Sequence changes in an antibody Fv against a carboxymuconolactone decarboxylase-like protein

The target is a carboxymuconolactone decarboxylase-like domain-containing protein from a Poribacteria bacterium, possibly one domain of a longer chain: MTLPKQIEDKIFEIRCMILQRGALDEKTKVLLAIATSVSCYCAHCHGEFKHMARMMGLTPEQIEEAEAIGLRMRERCQNDFWLYRMNDQGGVV

The starting binder is an antibody Fv, with VH and VL each numbered sequentially along the chain shown: VH: EVKLVESGGGLVKPGGSLKLSCAASGFTDDYPYMSWVRQTADKRLEWVASINSDGTTRYSGSVKGRFTISRDIARNILYLQMSSLRSEDTAMYYCARILDFFLPFDHWGQGTLVTVSS VL: DVVVTQTPLSLPVSLGDQASISCRSSEVDLENYGVDFLEWYLQKPGQSPKLLIYKASNRFPGVPDRFSGSGSGTDFTLKISRVEAEDLGVYYCFDQNYKSQKFGGGTKLEIK

Structure prediction before any mutation:
Amino acid sequence: MTLPKQIEDKIFEIRCMILQRGALDEKTKVLLAIATSVSCYCAHCHGEFKHMARMMGLTPEQIEEAEAIGLRMRERCQNDFWLYRMNDQGGVV
Amino acid sequence: EVKLVESGGGLVKPGGSLKLSCAASGFTDDYPYMSWVRQTADKRLEWVASINSDGTTRYSGSVKGRFTISRDIARNILYLQMSSLRSEDTAMYYCARILDFFLPFDHWGQGTLVTVSS
Amino acid sequence: DVVVTQTPLSLPVSLGDQASISCRSSEVDLENYGVDFLEWYLQKPGQSPKLLIYKASNRFPGVPDRFSGSGSGTDFTLKISRVEAEDLGVYYCFDQNYKSQKFGGGTKLEIK
Repeated sequence: MTLPKQIEDKIFEIRCMILQRGALDEKTKVLLAIATSVSCYCAHCHGEFKHMARMMGLTPEQIEEAEAIGLRMRERCQNDFWLYRMNDQGGVV
Repeated sequence: EVKLVESGGGLVKPGGSLKLSCAASGFTDDYPYMSWVRQTADKRLEWVASINSDGTTRYSGSVKGRFTISRDIARNILYLQMSSLRSEDTAMYYCARILDFFLPFDHWGQGTLVTVSS
Repeated sequence: DVVVTQTPLSLPVSLGDQASISCRSSEVDLENYGVDFLEWYLQKPGQSPKLLIYKASNRFPGVPDRFSGSGSGTDFTLKISRVEAEDLGVYYCFDQNYKSQKFGGGTKLEIK
């Protein structure tokens, strides 16, 4: 087994542990992962967690709310960065 | 170590009922996603039913309304209650576990045979 | 209904040969953002199936690197670079997509 394969196997084990039942239920964790994936522009993660959510019986409305939270965070983050840049440059303020 | 052991198979007449059990051990999580998958004599595999950690169930169209998947969380046992059995339900029935990608069947039992014939 | 087709149904090989198995699904799930939820399983004689590949190309922990999965959309391939005796058995693909949940018909890998 190559070193990259060993690392892949360990990452898989870690992901299994994180999504197992804990203080947050699994549906909550998957919805959080969807919102996070959208806010971080990770289309692959978004596709994985949306699939998981559908298979878990989460409704399209629940999934869409998580996606909307991520989009709002993404939009807010970009606006704050842009506005902060304009102020920091001084000459345009 | 994860171990899955099916039981409760046997011979039953068409229209009859049978309840399968799958004893699970070695899980670090008390509520894994679980499935039943069957294999007919021609070696074809068919997903039958699944139950997730919160008790939400899904069924294949071929068994919906006739089969019920359930579990005893305290004993870590998965069940398949089969009713209105038909000859085409004759198969080896496996229970299988799903991890955080709950879709891959990463552990399978050895199976229990159900034969539906007159 | 989604139909999942495997070819060939039987694949005779000599030990050390490369083997290639095809799986085709009749539909693609466009809501998966390019993620292909296709799995490969091996059932050795007298045993239950064992997971080899998930998400089309990811080897499950402990699976030898001579197994590789490829493809996207509707067409997928499992390759075995150097067939060993322990690889003999029946291979199944499984379309894990939400509207599918269907196995292919199986491919028996056997000695010539």

No binding was measured; the structures and the effects described here are all the output of a structure prediction model.

The first mutant carries P61G in CDR-L2 of VL. With this change installed, the binder is predicted to prove equivalent to the parent, here the starting design. VL Pro61 only grazes target Lys5, and Gly61 does the same. Small shifts appear in CDR-H3, where VH Phe102 leaves target Met55 for Arg15 and Glu48. A position with so little contact probably has little to lose. The parent is retained.

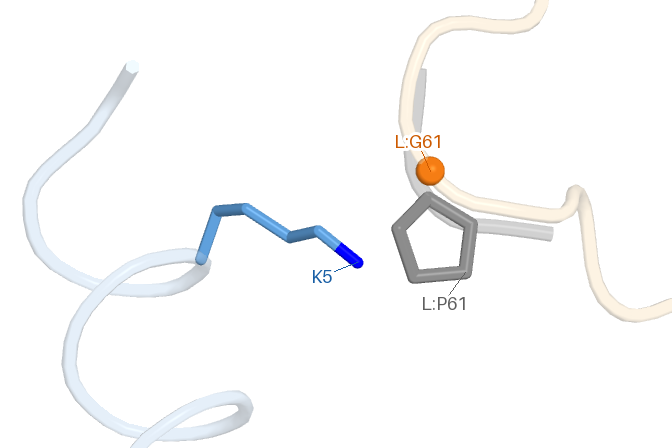
Close-up of VL P61G near target Lys5, with the old side chain in gray, the new one in orange and the target in blue; the old binder is laid onto the new pose. These views use one predicted model apiece and draw its polar contacts as dashes; the text counts only contacts that most of the models share.

The second mutant carries F101Y in CDR-H3 of VH. With F101Y introduced, the predicted affinity for the target holds steady. VH Phe101 packs against target Phe12, Arg15 and Met52; Tyr101 keeps Arg15 and turns to Leu19 and Phe49. The ring is preserved, which may be why one set of packing partners can stand in for another. The parent does not change.

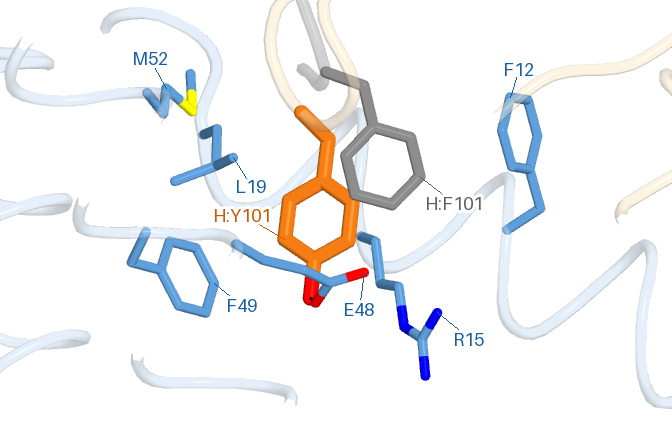
Close-up of VH F101Y with target Phe12, Arg15, Leu19, Glu48, Phe49 and Met52.

The neighboring change, F102Y, is also in CDR-H3 of VH. For this mutant, predicted binding probably persists unchanged. VH Phe102 lies on target Met52, Met55 and Met56. Tyr102 keeps Met52, gives up the other two methionines, and gains packing on Leu19 and Arg15 along with a hydrogen bond to Arg15. The new polar contact may offset the lost hydrophobic ones. The parent is still the starting design.

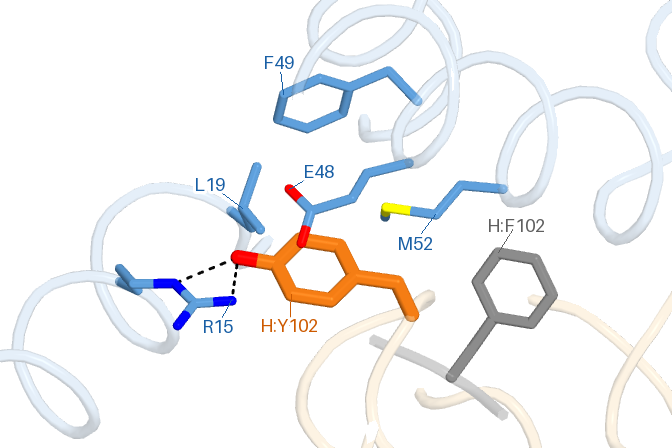
Close-up of VH F102Y with target Arg15, Leu19, Glu48, Phe49 and Met52; the old binder is laid onto the new pose.

In CDR-L3 of VL, the change is Q96N. Relative to the parent, Q96N is predicted to make the interaction with the target stronger. VL Gln96 makes only marginal contact with target His51 and Met55, whereas at Asn96 the binder's backbone forms a hydrogen bond to His51. The shorter side chain may let the loop settle closer to the target, though this is an inference. Q96N is carried forward, and the mutant becomes the parent.

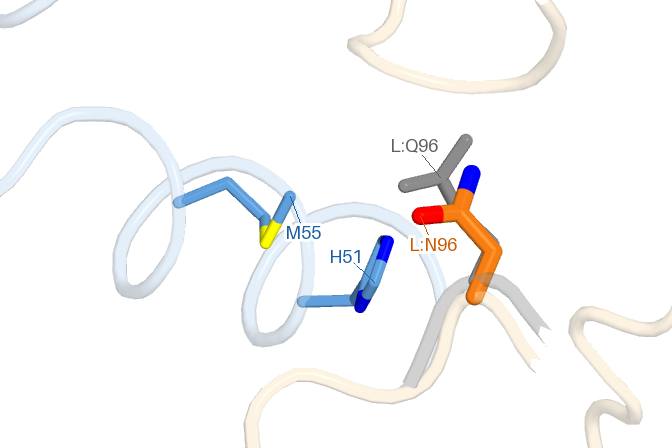
Close-up of VL Q96N with target His51 and Met55.

On this new parent, F37Y is introduced in CDR-L1 of VL. As a result, predicted affinity toward the target is lost. VL Phe37 packs on target Glu48 and His51, while Tyr37 is not placed with confidence, so its contacts cannot be read. The added hydroxyl may be poorly accommodated in this background. F37Y is not kept.

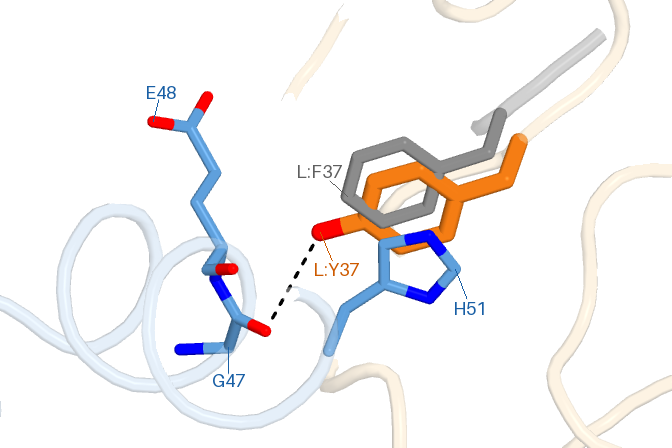
Close-up of VL F37Y with target Gly47, Glu48 and His51.

F101Y in CDR-H3 of VH is then tried again, now alongside Asn96 of VL. It seems that this mutant is predicted to bind about as strongly as the parent. VH Phe101 packs on target Arg15, Cys16, Leu19, Phe49 and Met52. Tyr101 keeps Arg15, Leu19 and Phe49 and adds a hydrogen bond to Arg15, but leaves Cys16 and Met52. As before, polar gain and hydrophobic loss may roughly cancel. The parent stays as it is.

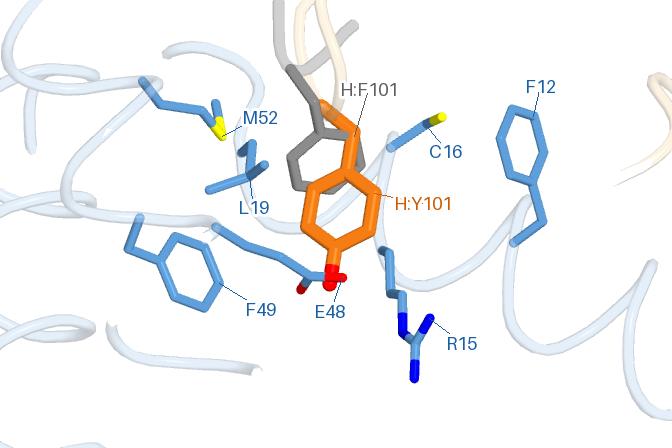
Close-up of VH F101Y, in the background with VL Asn96, with target Phe12, Arg15, Cys16, Leu19, Glu48, Phe49 and Met52.

A grouped mutant combines four changes: Y33W in CDR-H1, N52Q in CDR-H2 and F101Y in CDR-H3 of VH, and Y33N in CDR-L1 of VL. With these installed, it is predicted to prove a superior binder. VH Trp33 keeps the hydrogen bond and packing that Tyr33 makes with target Glu26, and also reaches Met56. VH Gln52 hydrogen-bonds through its side chain to the backbone of Met55, where Asn52 does so to that of Met56. VH Tyr101 packs on Phe12, Arg15 and Cys16 and hydrogen-bonds to Arg15. VL Tyr33 packs on His46 and Gly47; Asn33 stays on Gly47 and hydrogen-bonds to His46 and to the backbone of Ala43. F101Y alone leaves this same parent's prediction unchanged, so it does not account for the gain by itself, and the shares of the other changes cannot be separated. All four are carried forward.

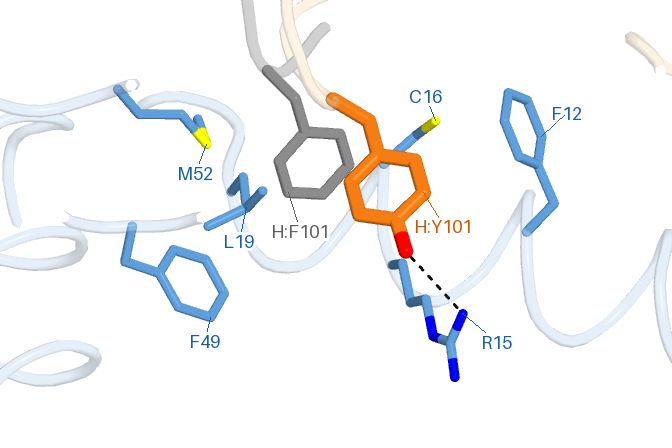
Close-up of VH F101Y within the grouped mutant, with target Phe12, Arg15, Cys16, Leu19, Phe49 and Met52.

The next change is D100R in CDR-H3 of VH. With D100R introduced, the predicted affinity for the target rises. VH Asp100 sits near target Glu26, negative facing negative. Arg100 forms a salt bridge with Glu26 and packs on Leu19 and Gln20 as well, although VH Trp33 gives up its packing on Glu26. Replacing repulsion with attraction is the likely reason. D100R joins the parent.

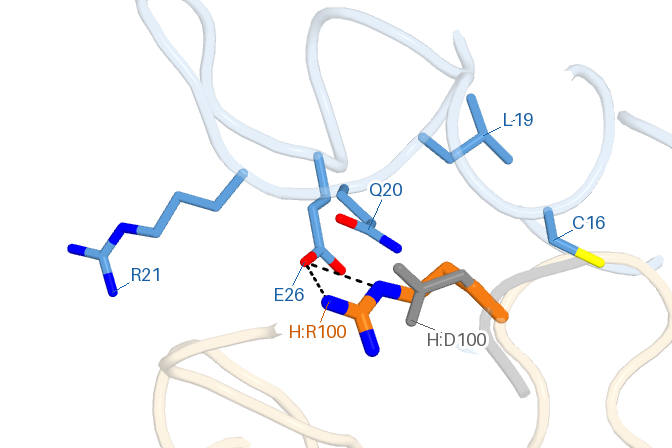
Close-up of VH D100R with target Cys16, Leu19, Gln20, Arg21 and Glu26.

Q101L falls in CDR-L3 of VL. For this mutant, predicted binding to the target probably persists unchanged. Both VL Gln101 and Leu101 pack on target Met55. Elsewhere, VL Asn32 gains packing on His51 while VH Arg58 loses its packing on Met55. The local contact is the same with either side chain, which fits the flat result. The parent keeps Gln101.

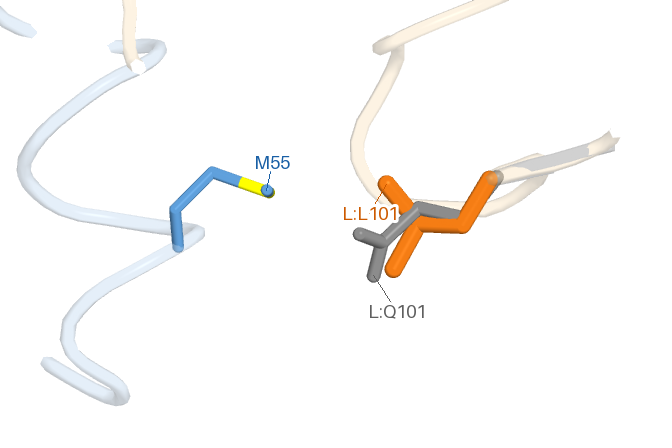
Close-up of VL Q101L with target Met55.

Y31N alters CDR-H1 of VH. Relative to the parent, Y31N is predicted to make the interaction with the target neither stronger nor weaker. VH Tyr31 packs on target Arg21, and Asn31 has no lasting contact with the target. The backbone hydrogen bond from VL Asn96 to His51 also disappears from the model, and the contacts do not explain why the prediction holds despite these losses. Tyr31 is retained.

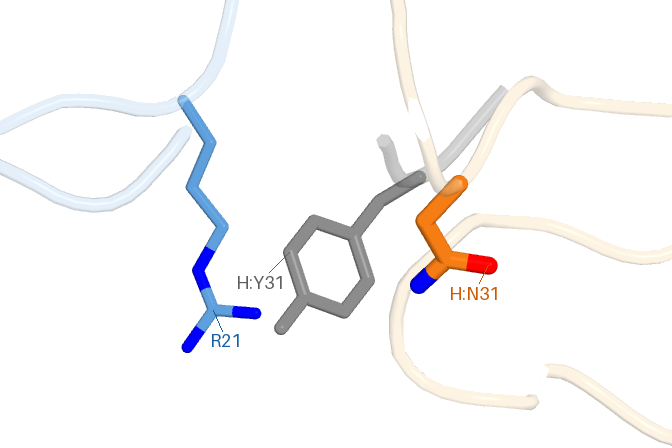
Close-up of VH Y31N with target Arg21.

Another grouped mutant combines R58K in CDR-H2 and L99P and L103P in CDR-H3 of VH with N96L in CDR-L3 of VL. As a result of these changes together, a large part of the predicted affinity toward the target is lost. VH Arg58 packs on target Met55, while Lys58 hydrogen-bonds to its backbone. VH Leu99 packs on Phe12 and Cys16, but Pro99 only brushes Cys16; at 103, Leu packs on Met55 and Pro on Phe12. VL Leu96 lacks the backbone hydrogen bond that Asn96 makes to His51. Rigid prolines in CDR-H3 and the missing hydrogen bond may both contribute, but no single change can be blamed. None is kept.

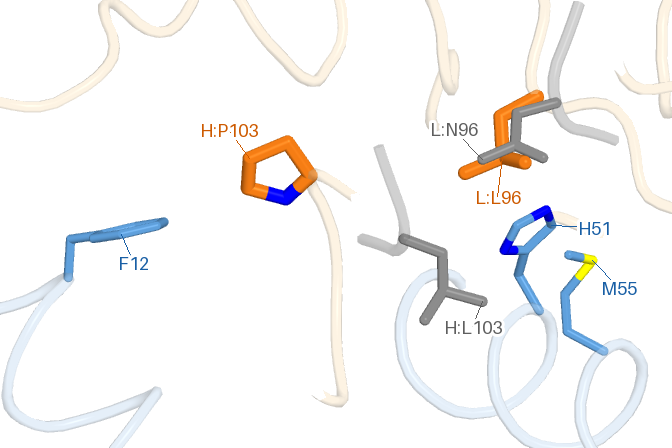
Close-up of VL N96L and VH L103P with target Phe12, His51 and Met55.

P104V is a further change in CDR-H3 of VH. It seems that this mutant is predicted to bind the target more strongly than the parent. Neither Pro104 nor Val104 has a lasting target contact, so any effect is indirect. Nearby, VH Phe102 gains packing on target Phe12 and Cys16, and VH Leu103 on Met52, while VH Arg100 gives up Leu19 and Gln20. Better burial of hydrophobic side chains is a possible reason, not an established one. P104V is carried forward.

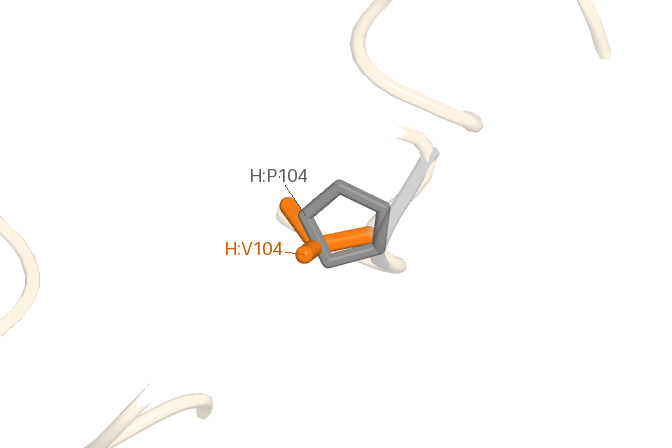
Close-up of VH P104V, where no target residue is close enough to be drawn.

Y98R changes CDR-L3 of VL. With Y98R installed, the mutant is predicted to prove an inferior binder. VL Tyr98 packs on target Arg54 and Met55. Arg98 still packs on both and adds a side-chain hydrogen bond to the backbone of Arg54, yet this does not rescue the prediction. Placing a positive charge beside target Arg54 is a plausible cause. Tyr98 stays in the parent.

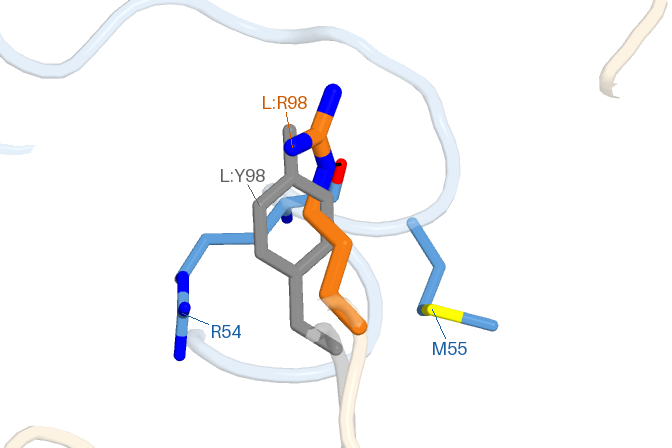
Close-up of VL Y98R with target Arg54 and Met55.

F37Y in CDR-L1 of VL is tried again, on a parent that has changed considerably. With F37Y introduced here, the predicted affinity holds steady. VL Phe37 and Tyr37 both pack on target His51, and the tyrosine is now placed clearly. The earlier loss therefore appears to depend on the background, though the contacts do not show which of the intervening changes matters. Phe37 is retained.

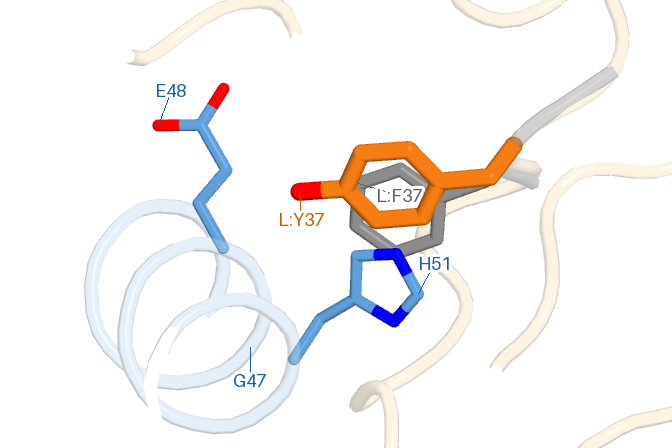
Close-up of VL F37Y, in the later background, with target Gly47, Glu48 and His51.

Q52L is in CDR-H2 of VH. For this mutant, predicted binding to the target probably persists unchanged. VH Gln52 hydrogen-bonds to the backbone of target Met55 and packs on Met56; Leu52 keeps only the packing. Hydrophobic contact with Met56 may be enough to compensate for the missing hydrogen bond. Gln52 remains.

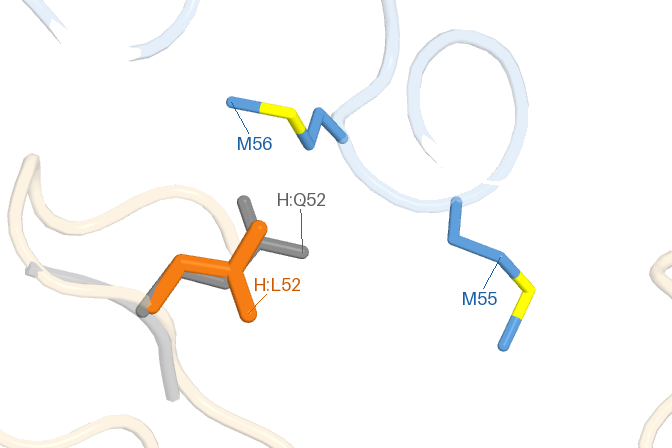
Close-up of VH Q52L with target Met55 and Met56.

Y31S returns to CDR-H1 of VH. Relative to the parent, Y31S is predicted to make the interaction with the target neither stronger nor weaker. VH Tyr31 packs on and hydrogen-bonds to target Arg21, whereas Ser31 scarcely reaches it. As with Asn31, the loss carries no predicted penalty, which suggests that this edge contact contributes little. The parent is unchanged.

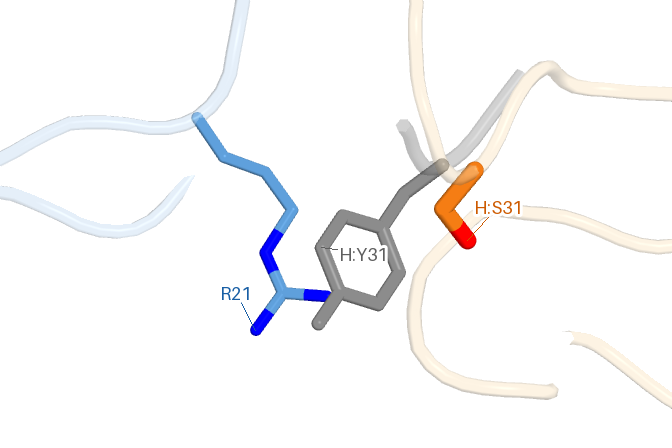
Close-up of VH Y31S with target Arg21.

The best design overall is the parent established with P104V. It carries Y33W, N52Q, D100R, F101Y and P104V in VH and Y33N and Q96N in VL. It is predicted to bind far better than the starting design, with moderate confidence in its modelled interface: VH: EVKLVESGGGLVKPGGSLKLSCAASGFTDDYPWMSWVRQTADKRLEWVASIQSDGTTRYSGSVKGRFTISRDIARNILYLQMSSLRSEDTAMYYCARILRYFLVFDHWGQGTLVTVSS VL: DVVVTQTPLSLPVSLGDQASISCRSSEVDLENNGVDFLEWYLQKPGQSPKLLIYKASNRFPGVPDRFSGSGSGTDFTLKISRVEAEDLGVYYCFDNNYKSQKFGGGTKLEIK

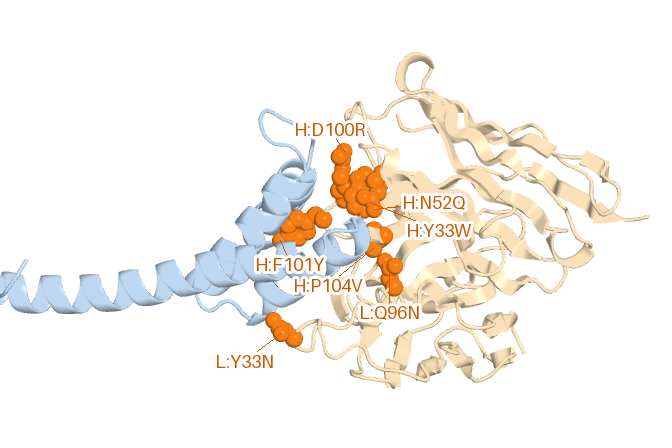
The whole final complex, with the target in pale blue, the binder in pale orange and the side chains that differ from the start as orange spheres.

Taken together, the predictions favor a binder that matches the target's charges and covers its hydrophobic surface. At VH 100, facing target Glu26, a positive side chain is preferred to a negative one. At VH 101 and 102, near Phe12, Arg15 and Cys16, an aromatic ring serves, and phenylalanine and tyrosine are predicted to be nearly interchangeable. At VL 98, beside Arg54, tyrosine is favored and arginine is best avoided. At VL 96, asparagine is favored over glutamine; leucine appears only in a much weaker grouped mutant, so its own effect is unknown. Trp33 and Gln52 of VH and Asn33 of VL arrive together in an improved mutant, and their separate merits remain open, although leucine does as well as glutamine at VH 52. Valine is favored over proline at VH 104 for reasons the contacts leave uncertain. Prolines at VH 99 and 103 call for caution, since they occur only in that weaker group. VL 37 accepts tyrosine in one background but not in another, so phenylalanine is the safer choice. VH 31, VL 61 and VL 101 tolerate the substitutions tried. The modelled salt bridges from VH Asp54 to target Lys27, VL Asp29 to Arg54 and VL Lys55 to Glu48 are never tested by substitution, but their charges complement the target and are reasonable to preserve.